# Edits to a minibinder against a Burkholderiales 2Fe-2S protein

The target is a 2Fe-2S iron-sulfur cluster-binding protein from Burkholderiales, possibly a single domain of it.

Target sequence: MALPTRMTTFRIQIDGDAADIEADSETSLFAAMARAGVAWPVSCRNGTCRTCIARLRQGQVRYDIPWPGLSADEKEEGYCLPCVARPMADLVIARA

Starting binder sequence: SRLRRRLERFRELLEEIARDNPGLSPAAIRRRDPRFKKMDYVMAVMMELIEREGELEVLLEMARIFRENGFEDFARNMEELYEYLRRRR

Computed backbone of the complex, before any changes:
Amino acid sequence: MALPTRMTTFRIQIDGDAADIEADSETSLFAAMARAGVAWPVSCRNGTCRTCIARLRQGQVRYDIPWPGLSADEKEEGYCLPCVARPMADLVIARA
Amino acid sequence: SRLRRRLERFRELLEEIARDNPGLSPAAIRRRDPRFKKMDYVMAVMMELIEREGELEVLLEMARIFRENGFEDFARNMEELYEYLRRRR
């Protein structure tokens, strides 16, 4: 059996939604939402168009791409792109 | 073409947004100007067309338009995507 590629499971809370969403650090927020049956806006899925944009109230994310379509100040204010963002901690997110 | 019409829409919309929000950061603009969300949807259509038609150089035109209107980070993001996709050709 291959070693697990997942190291930690994080809880993701969406403001005003009771859904129980979990993801490891290798799973995008969008994929975790879809797995849990939570609909979220998306189009390009590659981090450029920003139609999926959300705002973190708590926690942090990372990106494996160098071009996420966010400015430095948007990242600082907690904006994220769930289609390409991966959790680094338990998250609380809201629609932006 | 459809892509050229979308590029002109993108330019017009971004110029309007920049003109009406002088000195504001992108985060501040997003909170107060609903046209910023409209721009997201225009870009979504453009990204689909660019991929389908193989017109990667339009990404560089979008970068120039972003930079001309003071959105340096977005311009750099588009240039990074262009380089990634060009190398995969």

All structures and outcomes here come from computational prediction, and no binding was measured.

## R30H, M43G and Y84H

In the starting binder, the first reference, R30 forms a salt bridge with target E74 and lies against target I53 and Y79, near the like charge of R50. Binder M43 touches target C49, and binder Y84 touches target W67. Benchmarked against the reference, the mutant ranks far lower for predicted binding. It has no reliable placement on the target. Losing a salt bridge and shrinking side chains on three helices could each contribute.

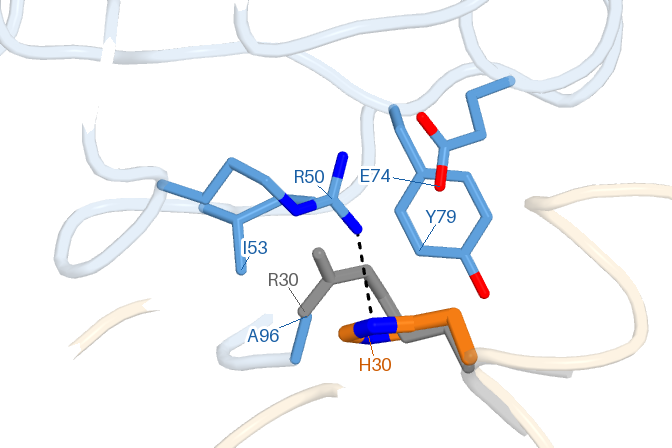
R30H near target R50, I53, E74 and Y79, with the old side chain gray, the new one orange and target residues blue. These views use one predicted model apiece and draw its polar contacts as dashes; the text counts only contacts that most of the models share.

## P26N and M47L

Binder P26 rests against target S71 and E74, and binder M47 against target T48. The pair of edits is predicted to be favorable for binding. N26 keeps the proline's contacts and hydrogen-bonds to target S71 and, through backbone, to target D73. L47 reaches target C49 as well as T48. An amide suits this polar patch, and branched leucine may fit more closely than methionine, but their contributions cannot be separated. Both edits enter the reference.

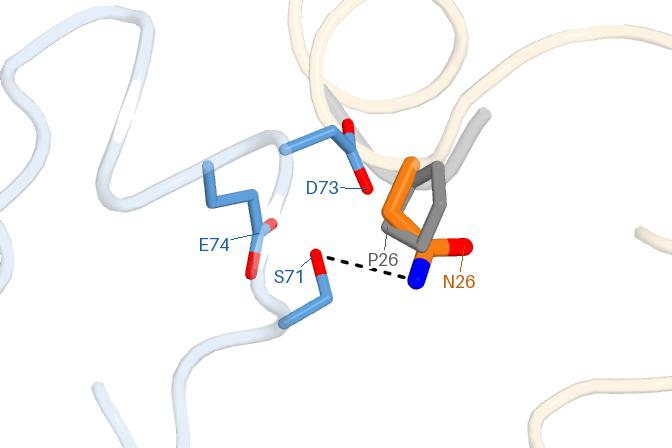
P26N beside target S71, D73 and E74.

## N26K and K37M

Binder N26 hydrogen-bonds to target S71 and D73, and binder K37 to the backbone of target A96. In the model, these edits within the binding region strongly disfavor binding. No dependable pose emerges. Lysine may be too long to reproduce the asparagine's bond to S71, despite the acidic neighbors, and methionine lacks the amine of K37.

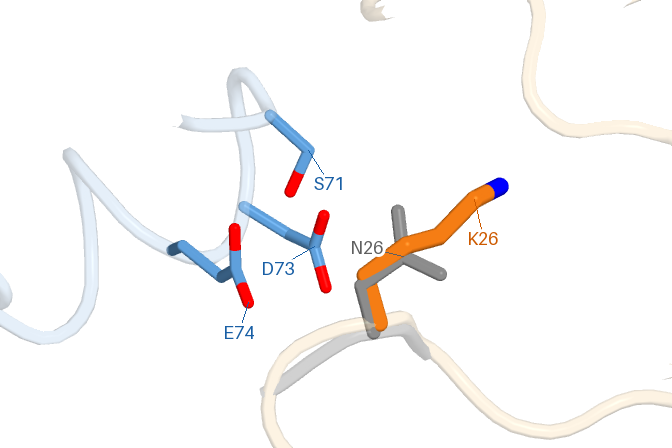
N26K beside target S71, D73 and E74.

## L47S and E51H

Binder L47 contacts target T48 and C49, while binder E51 has no lasting target contact. The mutant's predicted affinity sinks far below the reference. S47 retains T48 but loses C49, H51 makes no steady contact either, and binder D73 now lies near the like charge of target D73. Reduced nonpolar packing and added repulsion are plausible causes, although an indirect effect of H51 remains possible.

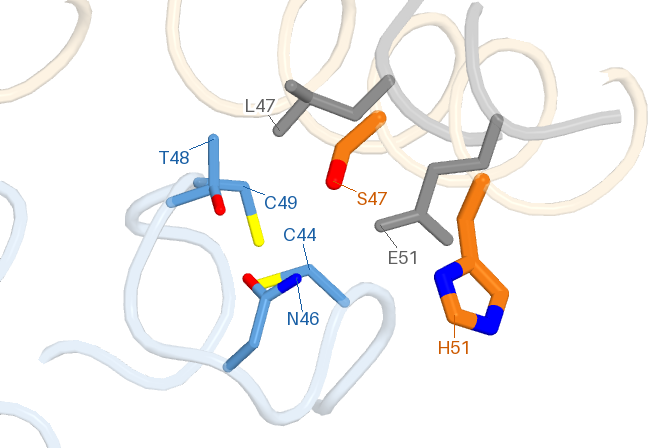
L47S and E51H, shown with target C44, N46, T48 and C49.

## N26Y, R30L and N77I

Binder N26 bonds to target S71, and binder R30 pairs with target E74. Binder N77 lies against target W67 and hydrogen-bonds to the backbone of target P68 and L70. Predicted binding after the three edits is much weaker. The model cannot settle on a complex. Leucine and isoleucine side chains form no hydrogen bonds, and tyrosine is far bulkier than asparagine, so several polar links are probably lost together.

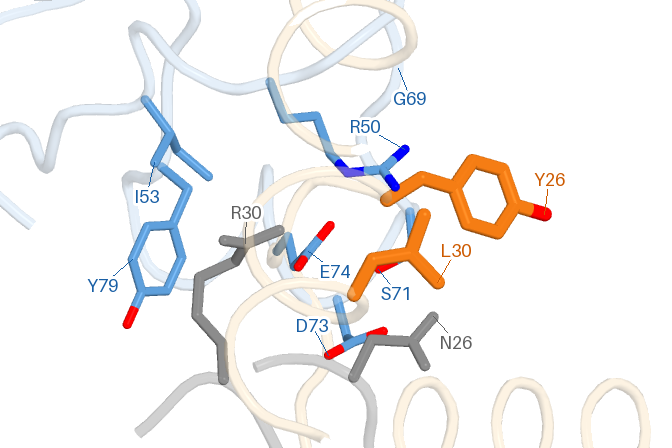
R30L and N26Y, overlaid on the reference pose, near target R50, I53, S71, D73, E74 and Y79.

## A44L and F66W

Binder A44 sits against target C49, and binder F66 only grazes target R50. Compared with the reference, the mutant ranks far lower for computed binding. Its position on the target is uncertain. Both edits add bulk, so leucine may crowd C49, or tryptophan may disturb the binder's own packing.

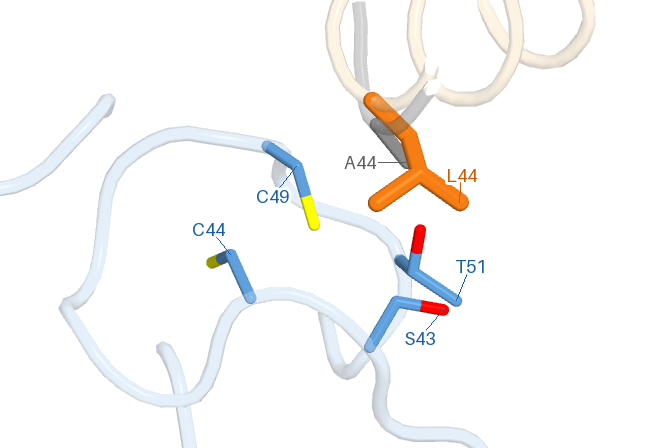
A44L near target S43, C44, C49 and T51.

## A27M and Y84E

Binder A27 nestles among target D73, E74, E77 and Y79, with a backbone hydrogen bond to D73. Binder Y84 touches target W67. The edits are predicted to be highly unfavorable for binding. No well-defined complex results. Methionine probably needs more room than the alanine site offers, and glutamate puts a charge where an aromatic ring met tryptophan.

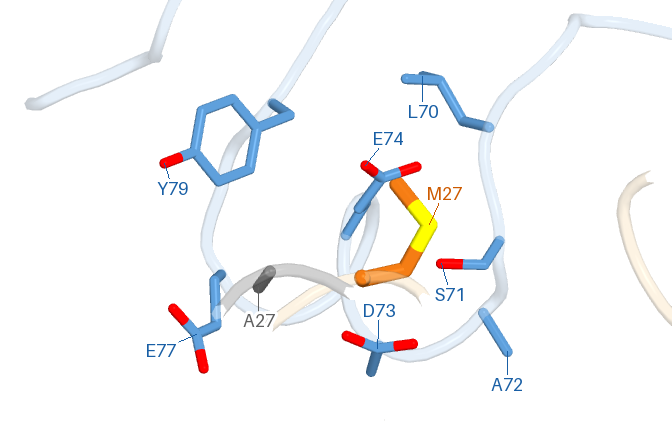
A27M, overlaid on the reference pose, near target D73, E74, E77 and Y79.

## S25D and F66V

Binder S25, in a loop, touches target D73, and binder F66 brushes target R50. These edits at the edge of the binding region strongly disfavor predicted binding. The mutant finds no convincing pose. Aspartate could be repelled by target D73 and E74, while the smaller valine could leave a gap within the binder.

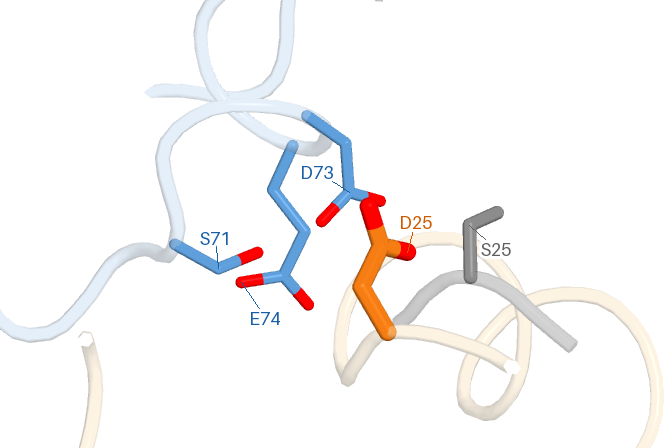
S25D, overlaid on the reference pose, beside target S71, D73 and E74.

## D40S, L47G and N77H

Binder D40 forms a salt bridge with target R50, binder L47 covers target T48 and C49, and binder N77 bonds to the backbone of target P68 and L70. The mutant's expected affinity falls far below the reference. Its contacts cannot be assigned reliably. Serine lacks the charge, glycine removes packing and may loosen the helix, and histidine may not match the amide's bonding geometry.

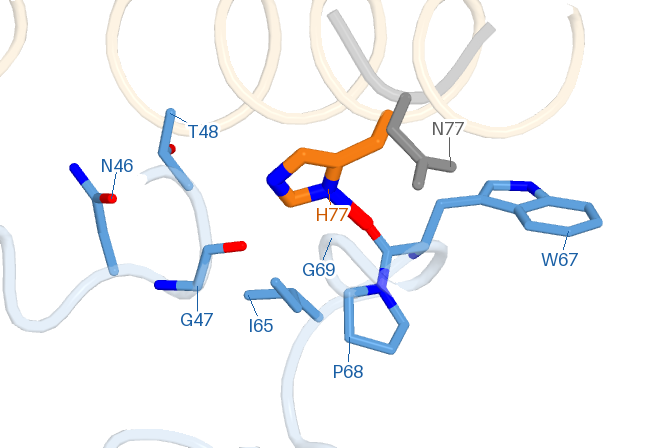
N77H near target T48, W67, P68 and G69.

## R30G, Y41Q and F74Y

Binder R30 pairs with target E74, binder Y41 has no persistent contact in this reference, and binder F74 lies against target R50, G69, L70, S71 and E74. Modelled binding after these edits is much weaker. The binding mode is unresolved. Glycine gives up both the salt bridge and the packing of R30, and the added hydroxyl at position 74 may be hard to accommodate.

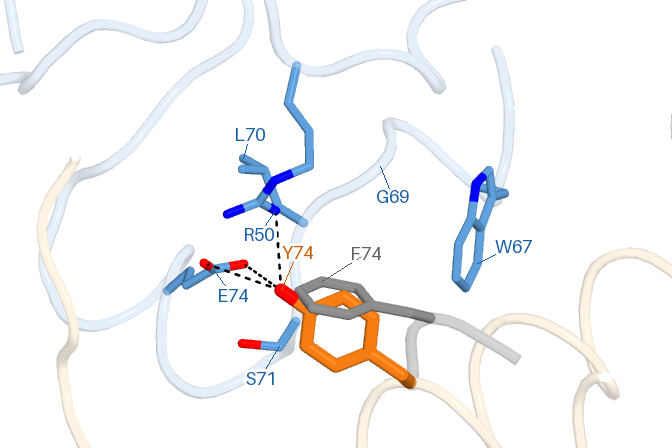
F74Y among target R50, G69, L70, S71 and E74.

## Y41L and N77R

Binder Y41 makes no steady contact, whereas binder N77 touches target W67 and bonds to the backbone of target P68 and L70. Set against the reference, the mutant ranks far lower for predicted binding. No trustworthy pose is obtained. Arginine may overshoot the backbone groups that asparagine reaches. This fits the isoleucine and histidine mutants at position 77, though each carries other edits.

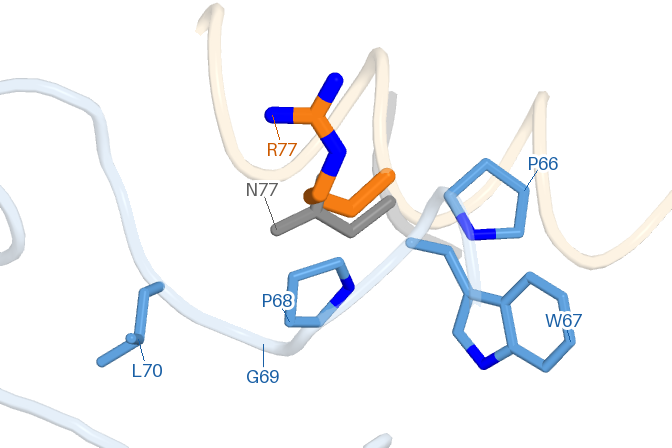
N77R beside target P66, W67, P68, G69 and L70.

## A27R, R30Y and L47M

Binder A27 and R30 both contact target E74 and Y79, and binder L47 contacts target T48 and C49. The combination is computed to be very unfavorable for binding. The model gives no reliable arrangement. Methionine at position 47 is compatible with the starting complex, so crowding by R27 and loss of the salt bridge from R30 are the likelier causes.

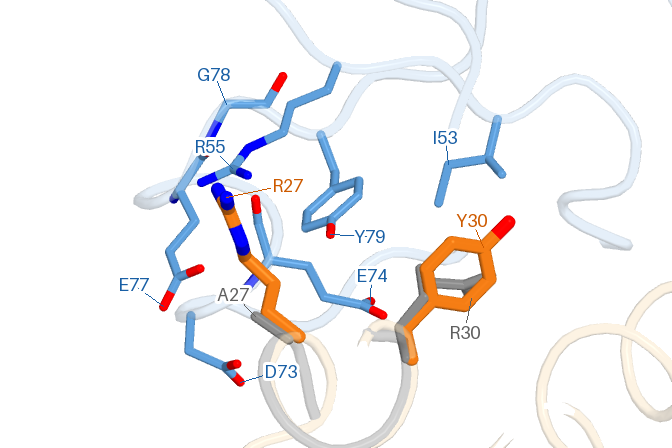
A27R and R30Y, overlaid on the reference pose, near target I53, D73, E74, E77 and Y79.

## R31E, M39Q and L81F

Binder R31 forms a salt bridge with target E77 but sits near the like charge of target R55. Binder M39 grazes target R50, and binder L81 touches target T48 and W67. Together, these edits within the binding region favor predicted binding. E31 trades the bridge to E77 for one to R55, Q39 has no steady contact, and F81 adds target N46 to the leucine's contacts. Relief of repulsion and a broader aromatic surface could both help, but neither is tested alone. All three edits join the reference.

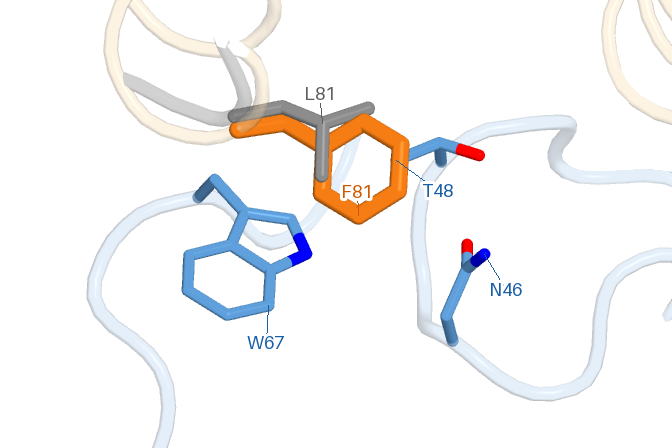
L81F beside target N46, T48 and W67.

## N26S, E31N and D40S

Binder N26 hydrogen-bonds to target S71, while binder E31 and D40 form salt bridges with target R55 and R50, respectively. The mutant's predicted affinity drops far below the reference. Its placement is ambiguous. The new side chains are polar but neutral, so the loss of charge pairing with the target arginines is a likely cause. Serine at position 26 may also fall short of S71.

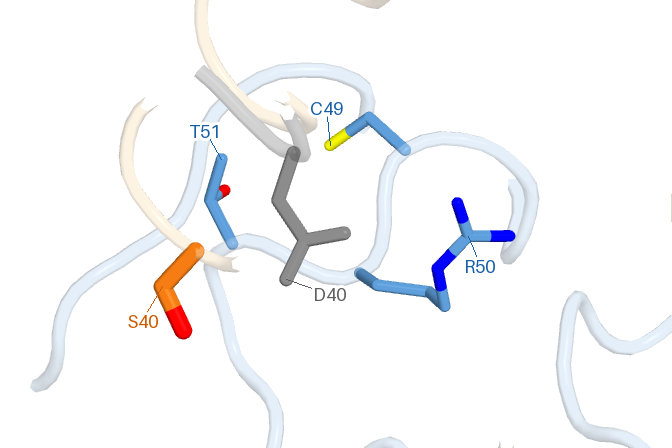
D40S, overlaid on the reference pose, near target C49, R50 and T51.

## A44G and F74R

Binder A44 contacts target C49, and binder F74 lies between target R50 and the stretch from G69 to E74. Predicted binding after the two edits is weaker. G44 only skims target S43 and C49. R74 hydrogen-bonds to the backbone of target T48, but gives up that stretch and presses against positively charged R50. Binder M43 and E80 gain contacts with target T48 and P66, respectively, while binder N26 loses its bond to target S71. The gains apparently do not offset the lost packing and added repulsion.

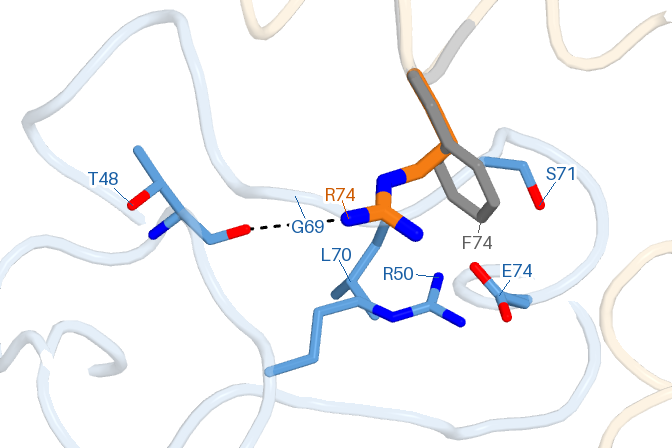
F74R among target T48, R50, G69, L70, S71 and E74.

## N26L and E80M

Binder N26 hydrogen-bonds to target S71 and D73, and binder E80 touches target W67. Benchmarked against the reference, the mutant ranks far lower for modelled binding. No dependable complex forms in the prediction. Leucine resembles asparagine in size but cannot bond to the serine hydroxyl. That may be only part of the reason, since proline also lacks this bond in the starting complex, and M80 may contribute.

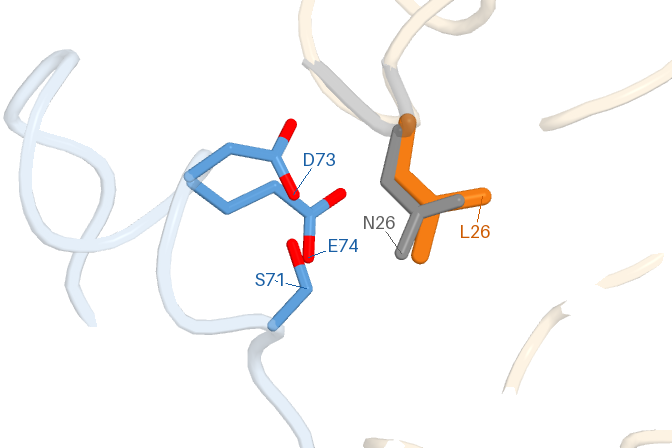
N26L beside target S71, D73 and E74.

## A44Y and F81H

Binder A44 touches target C49, and binder F81 touches target N46, T48 and W67. These edits are predicted to be strongly unfavorable for binding. Y44 contacts target S43 and C49, while H81 keeps T48 and W67, hydrogen-bonds to T48 and loses N46. Binder M43 gains target T48, and binder Y41 loses target T51. The contacts do not readily explain so large a drop. Tyrosine may displace the helix, or histidine may be too polar beside W67.

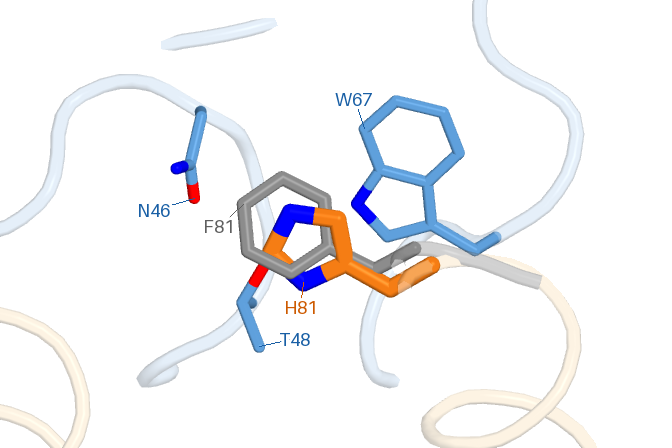
F81H beside target N46, T48 and W67.

## F36D, A44L and E80Q

Binder F36 has marginal contact with target E74, binder A44 meets target C49, and binder E80 meets target W67. In the model, these edits within the binding region heavily disfavor binding. The pose is undetermined. Aspartate replaces a hydrophobic ring with a negative charge near E74, and leucine may again crowd C49.

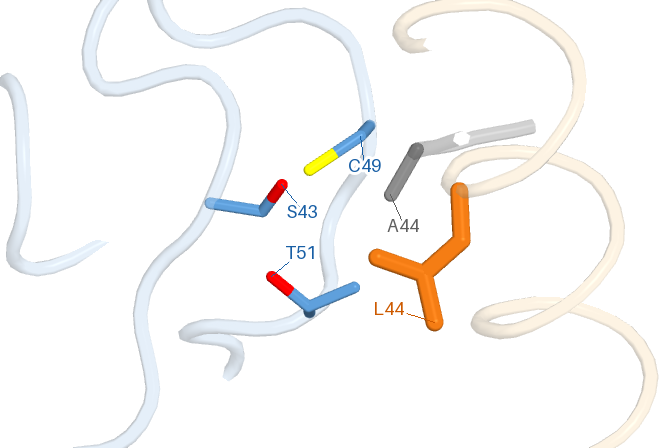
A44L, overlaid on the reference pose, near target S43, C49 and T51.

## Final design and target preferences

The best design carries P26N, R31E, M39Q, M47L and L81F. It ranks above the start for predicted binding, and its interface is modelled with confidence.

Final binder sequence: SRLRRRLERFRELLEEIARDNPGLSNAAIRERDPRFKKQDYVMAVMLELIEREGELEVLLEMARIFRENGFEDFARNMEEFYEYLRRRR

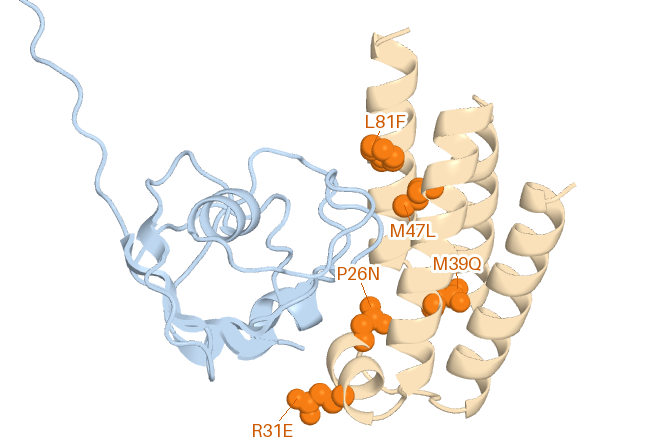
The final complex, with the target pale blue, the binder pale orange and side chains that differ from the start as orange spheres.

Every mutant combines edits, so preferences at single positions are inferences. At the target's S71, D73 and E74 patch, the predictions favor a binder with asparagine at 26, a small alanine at 27 and arginine at 30 to pair with E74. They favor acidic binder residues at 31 and 40, opposite target R55 and R50.

Around target T48 and C49, the predictions favor nonpolar packing from binder M43, A44 and L47, with both larger and smaller residues at 44 appearing only in lower-ranked mutants. Along the target loop from W67 to S71, they favor binder F74, the backbone-bonding amide of N77, and aromatic F81 and Y84 against W67.

The predictions argue against bulk at binder positions 27 and 44, glycine or serine in place of packing or salt-bridging residues, and replacement of N77. They also disfavor new negative charge near target D73 and E74, and new positive charge near target R50.